Researcher: The target is a DUF3293 domain-containing protein from Sphaerotilaceae, possibly just one domain of it. Its site spans helices, strands and loops, with a hydrophobic patch and several acidic side chains.

The target sequence is: MPQSNLASQVIAEAVSLMRAQAFPLFTFALYFDHESEALSVCADTEENSSQTVTAINQYNAKHFHRYVAEGDIQMAKLWQANLGRSLSLGDFSMVNLARTPASGVAQSDEFFLSLVHSVIAHEATILALSPTPERVVFACSGMTDEVAFVWSADGGTHT

The starting binder, a 90-residue helical minibinder, is: KEELLRILKRAYYSLRHAKNKTIDEFIEFVERVRREFDLDDLPELKQQLNQMEQMLESAEDTGEDIEDVIFHFRVFLKHMIRFLKREIRR

Predicted complex (target, then binder):
């Protein structure tokens, strides 16, 4: 009850902040910081997602080639390219919008499912932020991962 | 392992801009991690930390722009976080 109300409030506040800036939403994430026990929104634009992926891939390629030349397969695996949209929340254009403490929540399947339900309940409002609502991807933290759930409102995803 | 993950994540999420940052602060971060955590059973993480330190020392020697240093440092943090999450999950 209080936890689902908290997620709804955080989402609504983050949407209000993004609307005030005419933020061209591409990726929306409800982020739970497991170690700090805090809840917030991270949001990205298509421009930043593309720039982030391009810059990181250029840097990674240098290290990947070096480790392959040295025969260090385990290190080479760490420096692989990302060929899709950025899902690295800390690289998003907006990080920790409407951040609020959520201390003492039971970090259970039920809690994280309630976060997903809260995002789903706000999909229409979130999509209204985007110039291309059909391309918006939603993300949500899970019990162990900062991004455990990734989906689109109509099930259509862009490759 | 969880405390190290918290420290790495805090640095990654909070360090986004060059405001009031110096390369010495990043070198001190590397030294803190080495001092506070036993990495002998995490050789891949130890190797990434060594590579991060080498990058920082090279940047200091060549006078690399602090924005570029932050970018490179954050890439190393992201890979270390990814690796550590895999290890905790095992």
């Amino acid at each position: 009850m209080p936890q689902s109300n908290l997620a709804s409030q955080v989402i609504a506040e983050a949407v209000s902040l993004m609307r005030a800036q005419a933020f061209p939403l591409f990726t929306f994430a409800l982020y739970f910081d497991h170690e700090s026990e805090a809840l917030s929104v991270c949001a990205d634009t298509e421009e930043n997602s593309s720039q982030t992926v391009t810059a990181i891939n250029q840097y990674n390629a240098k290290h990947f080639h070096r480790y392959v030349a040295e025969g260090d397969i385990q290190m080479a695996k760490l420096w692989q390219a990302n060929l899709g949209r950025s899902l690295s929340l800390g690289d998003f254009s907006m990080v920790n919008l409407a951040r609020t403490p959520a201390s003492g929540v039971a970090q259970s399947d039920e809690f994280f499912l309630s976060l997903v339900h809260s995002v789903i309940a706000h999909e229409a409002t979130i999509l209204a932020l985007s110039p291309t609502p059909e391309r918006v991807v939603f993300a949500c933290s899970g019990m162990t991962d900062e991004v455990a759930f990734v989906w689109s409102a109509d099930g259509g995803t862009h490759t | 392992k969880e405390e190290l993950l918290r420290i790495l994540k805090r640095a990654y999420y909070s360090l986004r801009h060059a405001k009031n940052k110096t390369i010495d602060e990043f070198i001190e971060f590397v030294e803190r991690v080495r001092r506070e955590f036993d990495l002998d059973d995490l050789p891949e993480l130890k190797q990434q930390l060594n590579q991060m330190e080498q990058m920082l020392e090279s940047a200091e020697d060549t006078g690399e722009d602090i924005e570029d240093v932050i970018f490179h440092f954050r890439v190393f943090l992201k890979h270390m976080i990814r690796f550590l999450k895999r290890e905790i999950r095992r």

Modeller: Every structure and binding outcome here is computed rather than measured. Edits are always to the binder, and the contact partners I name belong to the target.

Researcher: What is your estimate for Tyr12 to Phe, Arg16 to Glu, Lys78 to Tyr and Arg89 to Ala together?

Modeller: Binding weakens greatly, by this estimate, and no reliable pose emerges. In the parent sequence, Tyr12 and Lys78 bond to Asp91, Arg16 to the Gly90 and Phe92 backbone, and Arg89 to Asp145. Stripping donors and positive charge from an acidic surface probably hurts, though no edit is isolated.

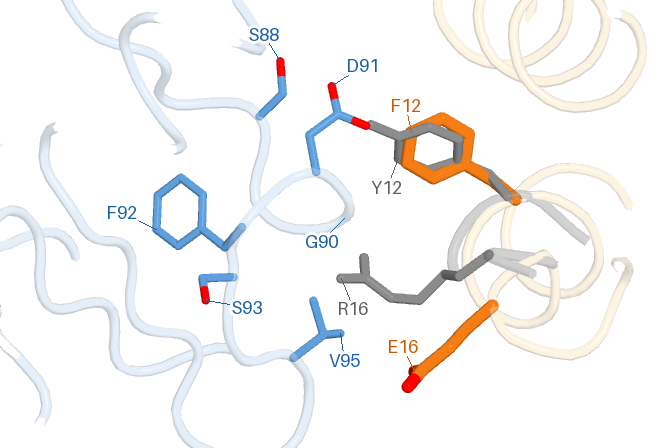
Arg16 to Glu and Tyr12 to Phe, overlaid on the earlier pose near target Gly90, Asp91 and Phe92, with old side chains gray, new ones orange and target residues blue. Dashes in these pictures mark polar contacts in a single prediction; the text counts only contacts that most of the models share.

Researcher: Is the Gln51 to Asn candidate stronger or weaker than the parent sequence?

Modeller: Much weaker in prediction, with no dependable placement. Gln51, on helix 3, only grazes Arg66 and Tyr67, so the contacts don't explain such a loss.

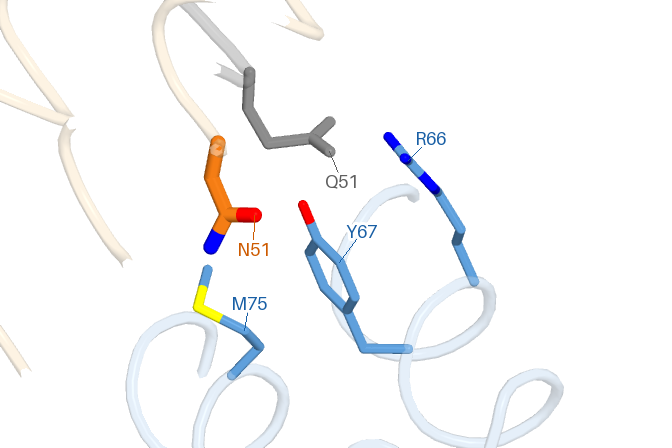
Gln51 to Asn, with target Arg66, Tyr67 and Met75.

Researcher: Which way does affinity shift with Tyr13 to Arg, His72 to Glu, Lys78 to Ser and Lys85 to Arg?

Modeller: Sharply downward, it is predicted, and the pose becomes uncertain. Tyr13 lay against Tyr31 and Val95, His72 against Tyr59, and Lys85 paired with Glu146. Serine is probably too short for Lys78's bonds to Ser88 and Asp91, but any edit could contribute.

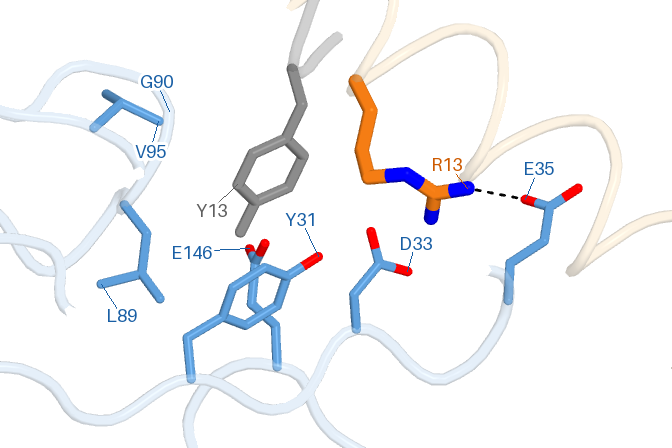
Tyr13 to Arg, with target Tyr31, Asp33, Val95 and Glu146.

Researcher: So if I introduce Arg74 to His, Lys78 to Arg, Arg82 to Tyr and Arg89 to Ser, does binding go down?

Modeller: Yes, predicted binding drops steeply, leaving no trustworthy pose. These helix 4 residues held Asp91 through Arg74 and Lys78, the Leu78 backbone through Arg82, and Asp145 through Arg89. Lost positive charge is a plausible cause.

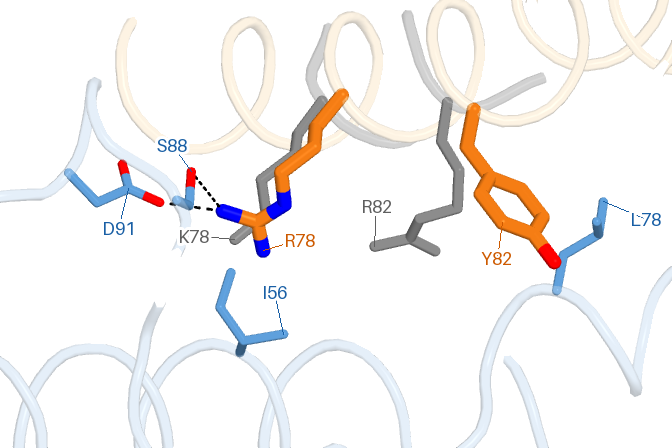
Lys78 to Arg and Arg82 to Tyr, with target Leu78, Ser88 and Asp91.

Researcher: Can you estimate the effect of Tyr13 to Met, Arg16 to Leu, Phe76 to Tyr and Arg89 to Glu?

Modeller: A large weakening, by this estimate, with the placement unresolved. Methionine and leucine cannot reproduce the hydrogen bonds to Glu146 and the Gly90 backbone, and Glu89 may repel Asp145. Phe76 had touched His63 and Trp79. I cannot separate these effects.

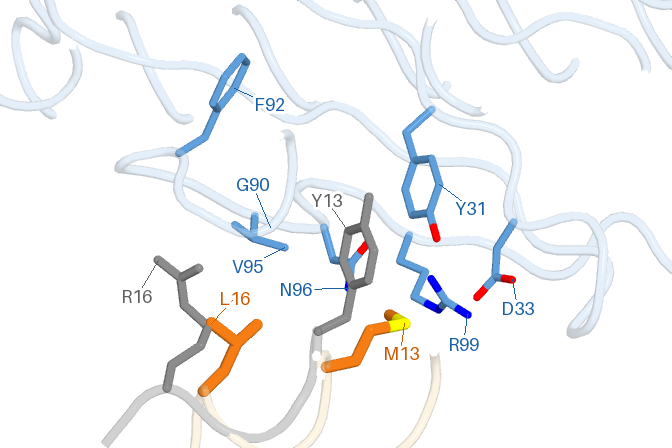
Tyr13 to Met and Arg16 to Leu, overlaid on the earlier pose near target Tyr31, Gly90 and Val95.

Researcher: Is Gln51 to Glu a stronger or weaker binder?

Modeller: Stronger, as modelled. Where glutamine made glancing contact, glutamate forms a salt bridge with Arg66 and a hydrogen bond to Tyr67. Adding charge at the same length likely explains the gain, although binder Tyr13 loses Glu146. This becomes the parent sequence.

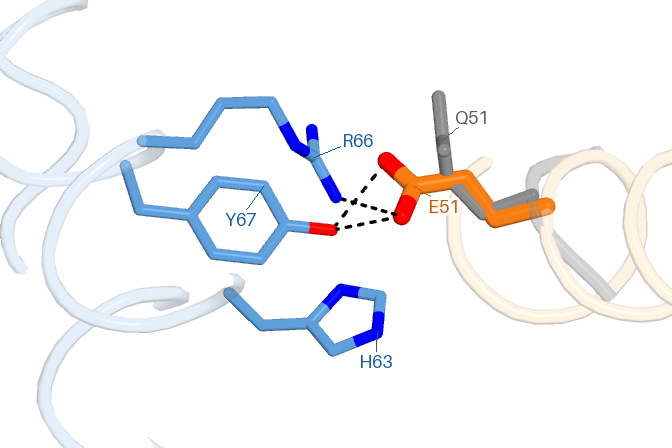
Gln51 to Glu, with target His63, Arg66 and Tyr67.

Researcher: Predict the direction for Tyr13 to Lys, Arg16 to Tyr, Arg82 to Val and Arg89 to Phe.

Modeller: Downward; affinity likely drops. Lys13 pairs with Asp33 and Glu35, while Tyr16 takes over Tyr13's surface around Tyr31 and Val95. Val82 meets Leu78 and Phe89 meets Thr144. The backbone hydrogen bonds from Arg16 and Arg89 disappear, which may outweigh the new contacts.

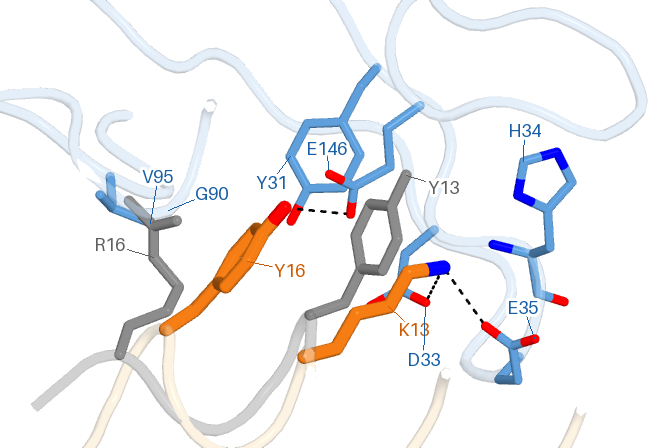
Arg16 to Tyr and Tyr13 to Lys, with the old binder overlaid on the new pose near target Tyr31, Asp33 and Glu35.

Researcher: If I introduce Lys9 to Tyr, Gln48 to Leu, His72 to Glu and His79 to Asn, does binding go down?

Modeller: No, predicted binding goes up. Tyr9 gives up lysine's salt bridges and rests against Glu146. Leu48 extends from Met75 to Leu78 and Trp79, a hydrophobic patch that should suit it. Glu72 stays against Tyr59, and Asn79 trades Leu78 and Trp79 for a hydrogen bond to Asn60. They share the credit, and all carry forward.

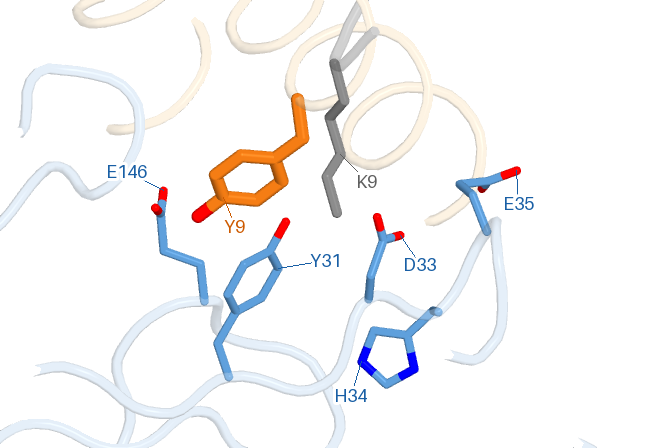
Lys9 to Tyr, with target Asp33, Glu35 and Glu146.

Researcher: Does Glu44 to Leu strengthen, weaken or preserve binding?

Modeller: It weakens it, by this estimate. Glu44, on helix 3, lies against Met75 and Leu78; leucine touches Gln74 and Met75 instead. Losing Leu78 may matter more than gaining hydrophobicity.

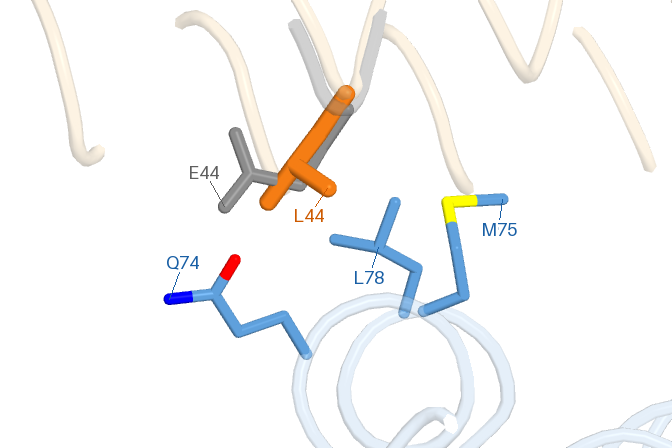
Glu44 to Leu, with target Gln74, Met75 and Leu78.

Researcher: Is the candidate with Tyr12 to Pro, Arg16 to Ile, Glu51 to Leu and Asn79 to Met stronger or weaker?

Modeller: Weaker, as computed. Pro12 and Ile16 lose steady contact around Gly90, and proline may disturb helix 1. Leu51 only brushes Arg66 and Tyr67, while Met79 swaps Asn60 for Leu78 and Trp79. Each edit removes polar bonding, so blame is hard to assign.

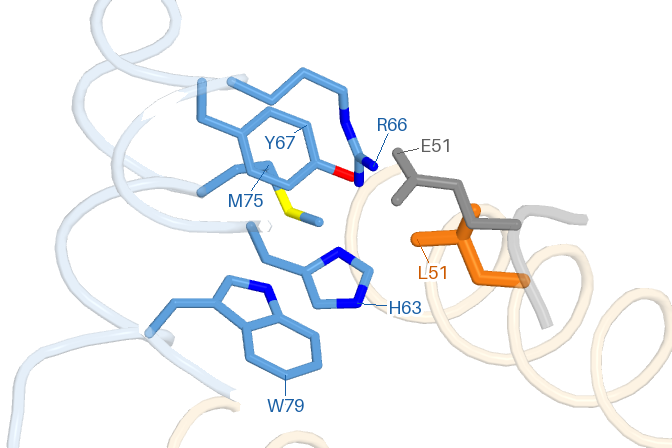
Glu51 to Leu, with target Arg66, Tyr67 and Trp79.

Researcher: In which direction does Asn79 to Phe shift affinity?

Modeller: Downward; affinity likely drops a long way. The ring reaches Leu78 and Trp79, but the Asn60 hydrogen bond goes, and binder Glu44 loses Met75 and Leu78. I infer that bulk here displaces the neighbouring interface.

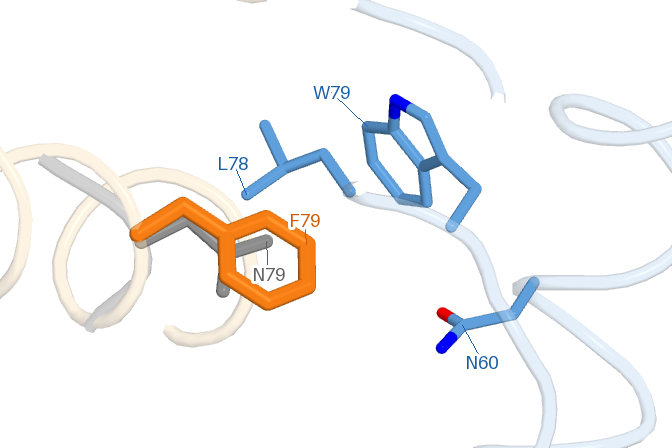
Asn79 to Phe, with the old binder overlaid on the new pose near target Asn60, Leu78 and Trp79.

Researcher: And with Glu44 to Asp, does binding go down?

Modeller: Yes, it is expected to drop. Aspartate keeps the charge and Met75 but misses Leu78, as leucine did, and binder Leu48 loses Met75. Glutamate's reach seems to matter.

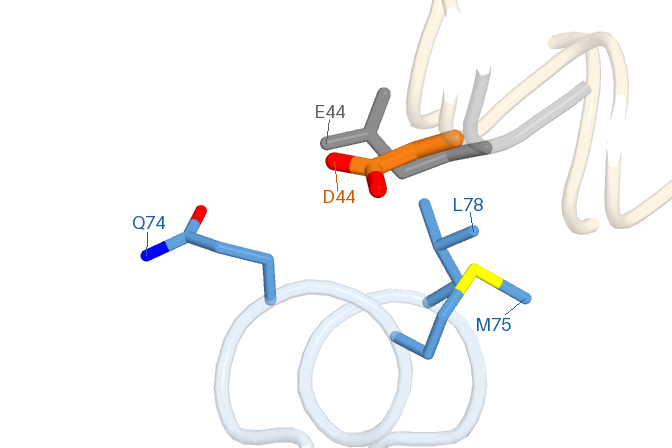
Glu44 to Asp, with target Gln74, Met75 and Leu78.

Researcher: What is your estimate for Glu51 to Phe?

Modeller: Binding weakens, by this estimate. The ring settles against His63 and Trp79, abandoning Arg66 and Tyr67. That packing apparently cannot replace the salt bridge and hydrogen bond.

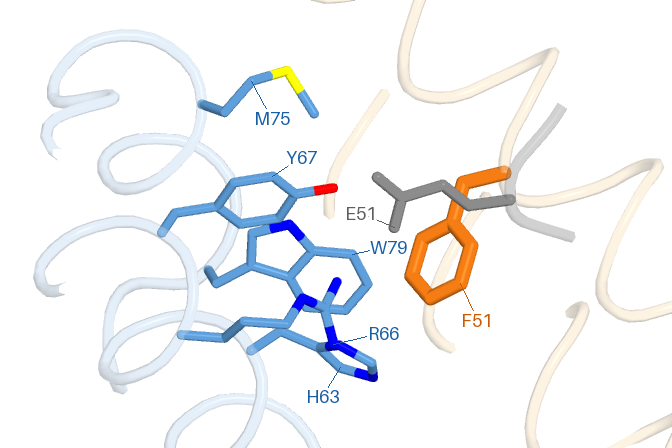
Glu51 to Phe, with target His63, Arg66, Tyr67 and Trp79.

Researcher: Is Phe76 to Tyr stronger or weaker than the parent sequence?

Modeller: Neither, about on par in prediction. Both rings lie against Trp79, and the hydroxyl finds no partner. Phe76 stays.

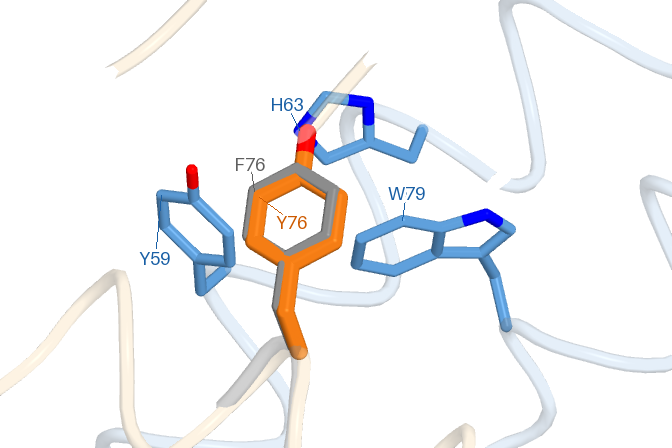
Phe76 to Tyr, with target Tyr59, His63 and Trp79.

Researcher: Predict the direction for Tyr13 to Arg alone.

Modeller: Upward; affinity likely rises. Tyrosine touched Leu89 and Gly90 and bonded to Glu146. Arginine keeps that packing, adds Val95, hydrogen-bonds to Tyr31 and forms salt bridges with Asp33 and Glu146. Its long stem and charged tip seem suited to this mixed surface, so its earlier poor showing may reflect the accompanying edits or a different parent. Arg13 carries forward.

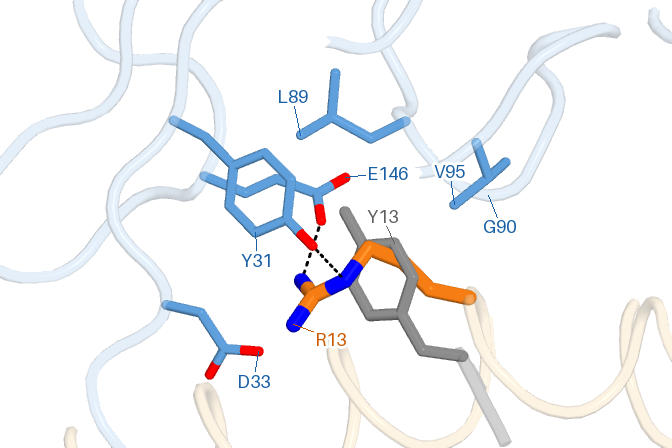
Tyr13 to Arg, with target Tyr31, Asp33, Leu89 and Glu146.

Researcher: If I introduce Phe71 to Tyr, does binding go down?

Modeller: Yes, modelled binding drops. Phe71 nestles against Ala55, Ile56 and Tyr59. Tyrosine keeps Tyr59 and bonds to the Ala55 and Ile56 backbone, but binder Arg13 loses Leu89 and Val95, and binder Lys78 loses Ser88. Accommodating the hydroxyl may shift the binder.

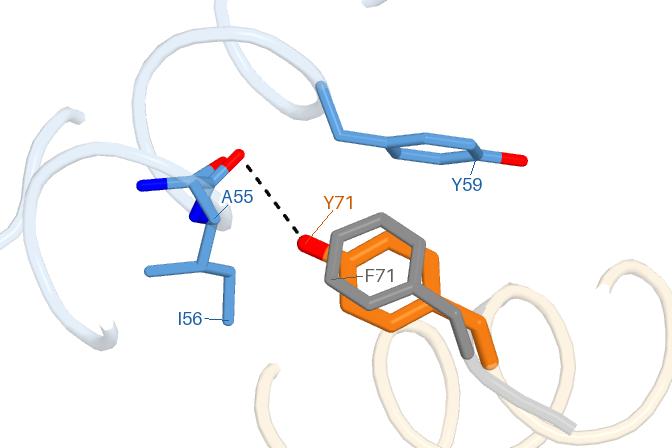
Phe71 to Tyr, with target Ala55, Ile56 and Tyr59.

Researcher: Does Arg10 to Trp strengthen, weaken or preserve binding?

Modeller: It preserves it, by this estimate. Tryptophan still touches Glu35 without arginine's salt bridge, suggesting that bridge is dispensable. Arg10 stays.

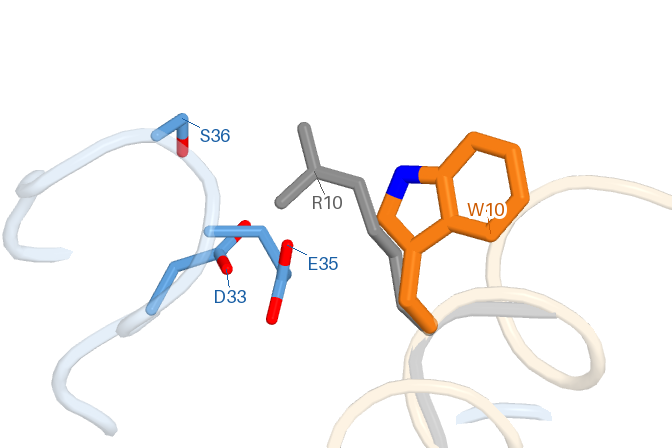
Arg10 to Trp, with target Asp33, Glu35 and Ser36.

Researcher: Is Glu72 to Val stronger or weaker?

Modeller: Neither, with predicted binding about level. Both side chains rest against Tyr59, so charge seems unimportant here. Glu72 stays.

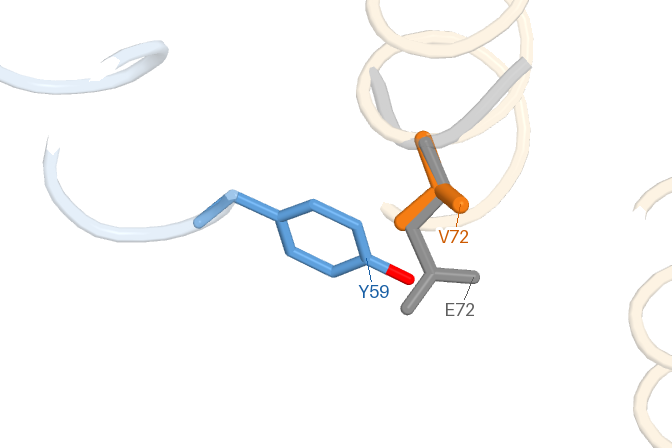
Glu72 to Val, with target Tyr59.

Researcher: Which design is best overall?

Modeller: The one carrying Tyr9, Arg13, Leu48, Glu51, Glu72 and Asn79. It is predicted to bind far better than the start, with a confidently modelled interface.

Its sequence is: KEELLRILYRAYRSLRHAKNKTIDEFIEFVERVRREFDLDDLPELKQLLNEMEQMLESAEDTGEDIEDVIFEFRVFLKNMIRFLKREIRR

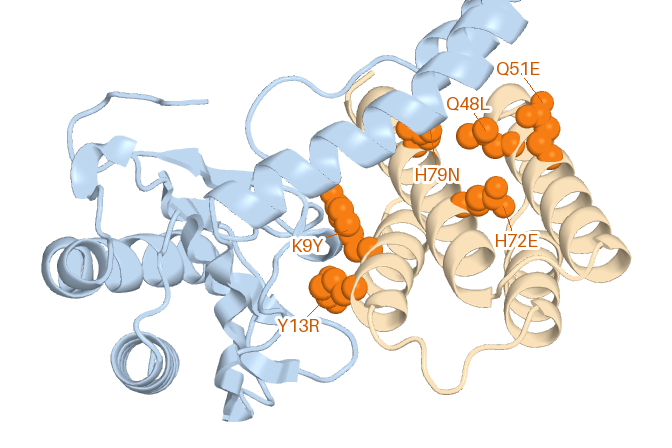
The final complex, with the target pale blue, the binder pale orange and side chains that differ from the start as orange spheres.

Researcher: What does this target want from a binder?

Modeller: On helix 1, the predictions favor Arg13 between the target's Asp33 and Glu146. They also favor keeping donors for the target's loop around Asp91, namely binder Tyr12, Arg16, Arg74 and Lys78, though these were only changed in groups.

On helix 3, they favor Glu51 facing the target's Arg66 and Tyr67, with Glu44 and Leu48 covering its Met75 and Leu78; the leucine was never tested alone. On helix 4, they favor Phe71 against the target's Ile56 and Tyr59, and a small polar Asn79 for its Asn60.

Binder positions 10, 72 and 76 tolerate the substitutions tried. The predictions argue against shorter or hydrophobic replacements at 44 and 51, a hydroxyl at 71, and a bulky hydrophobic ring at 79.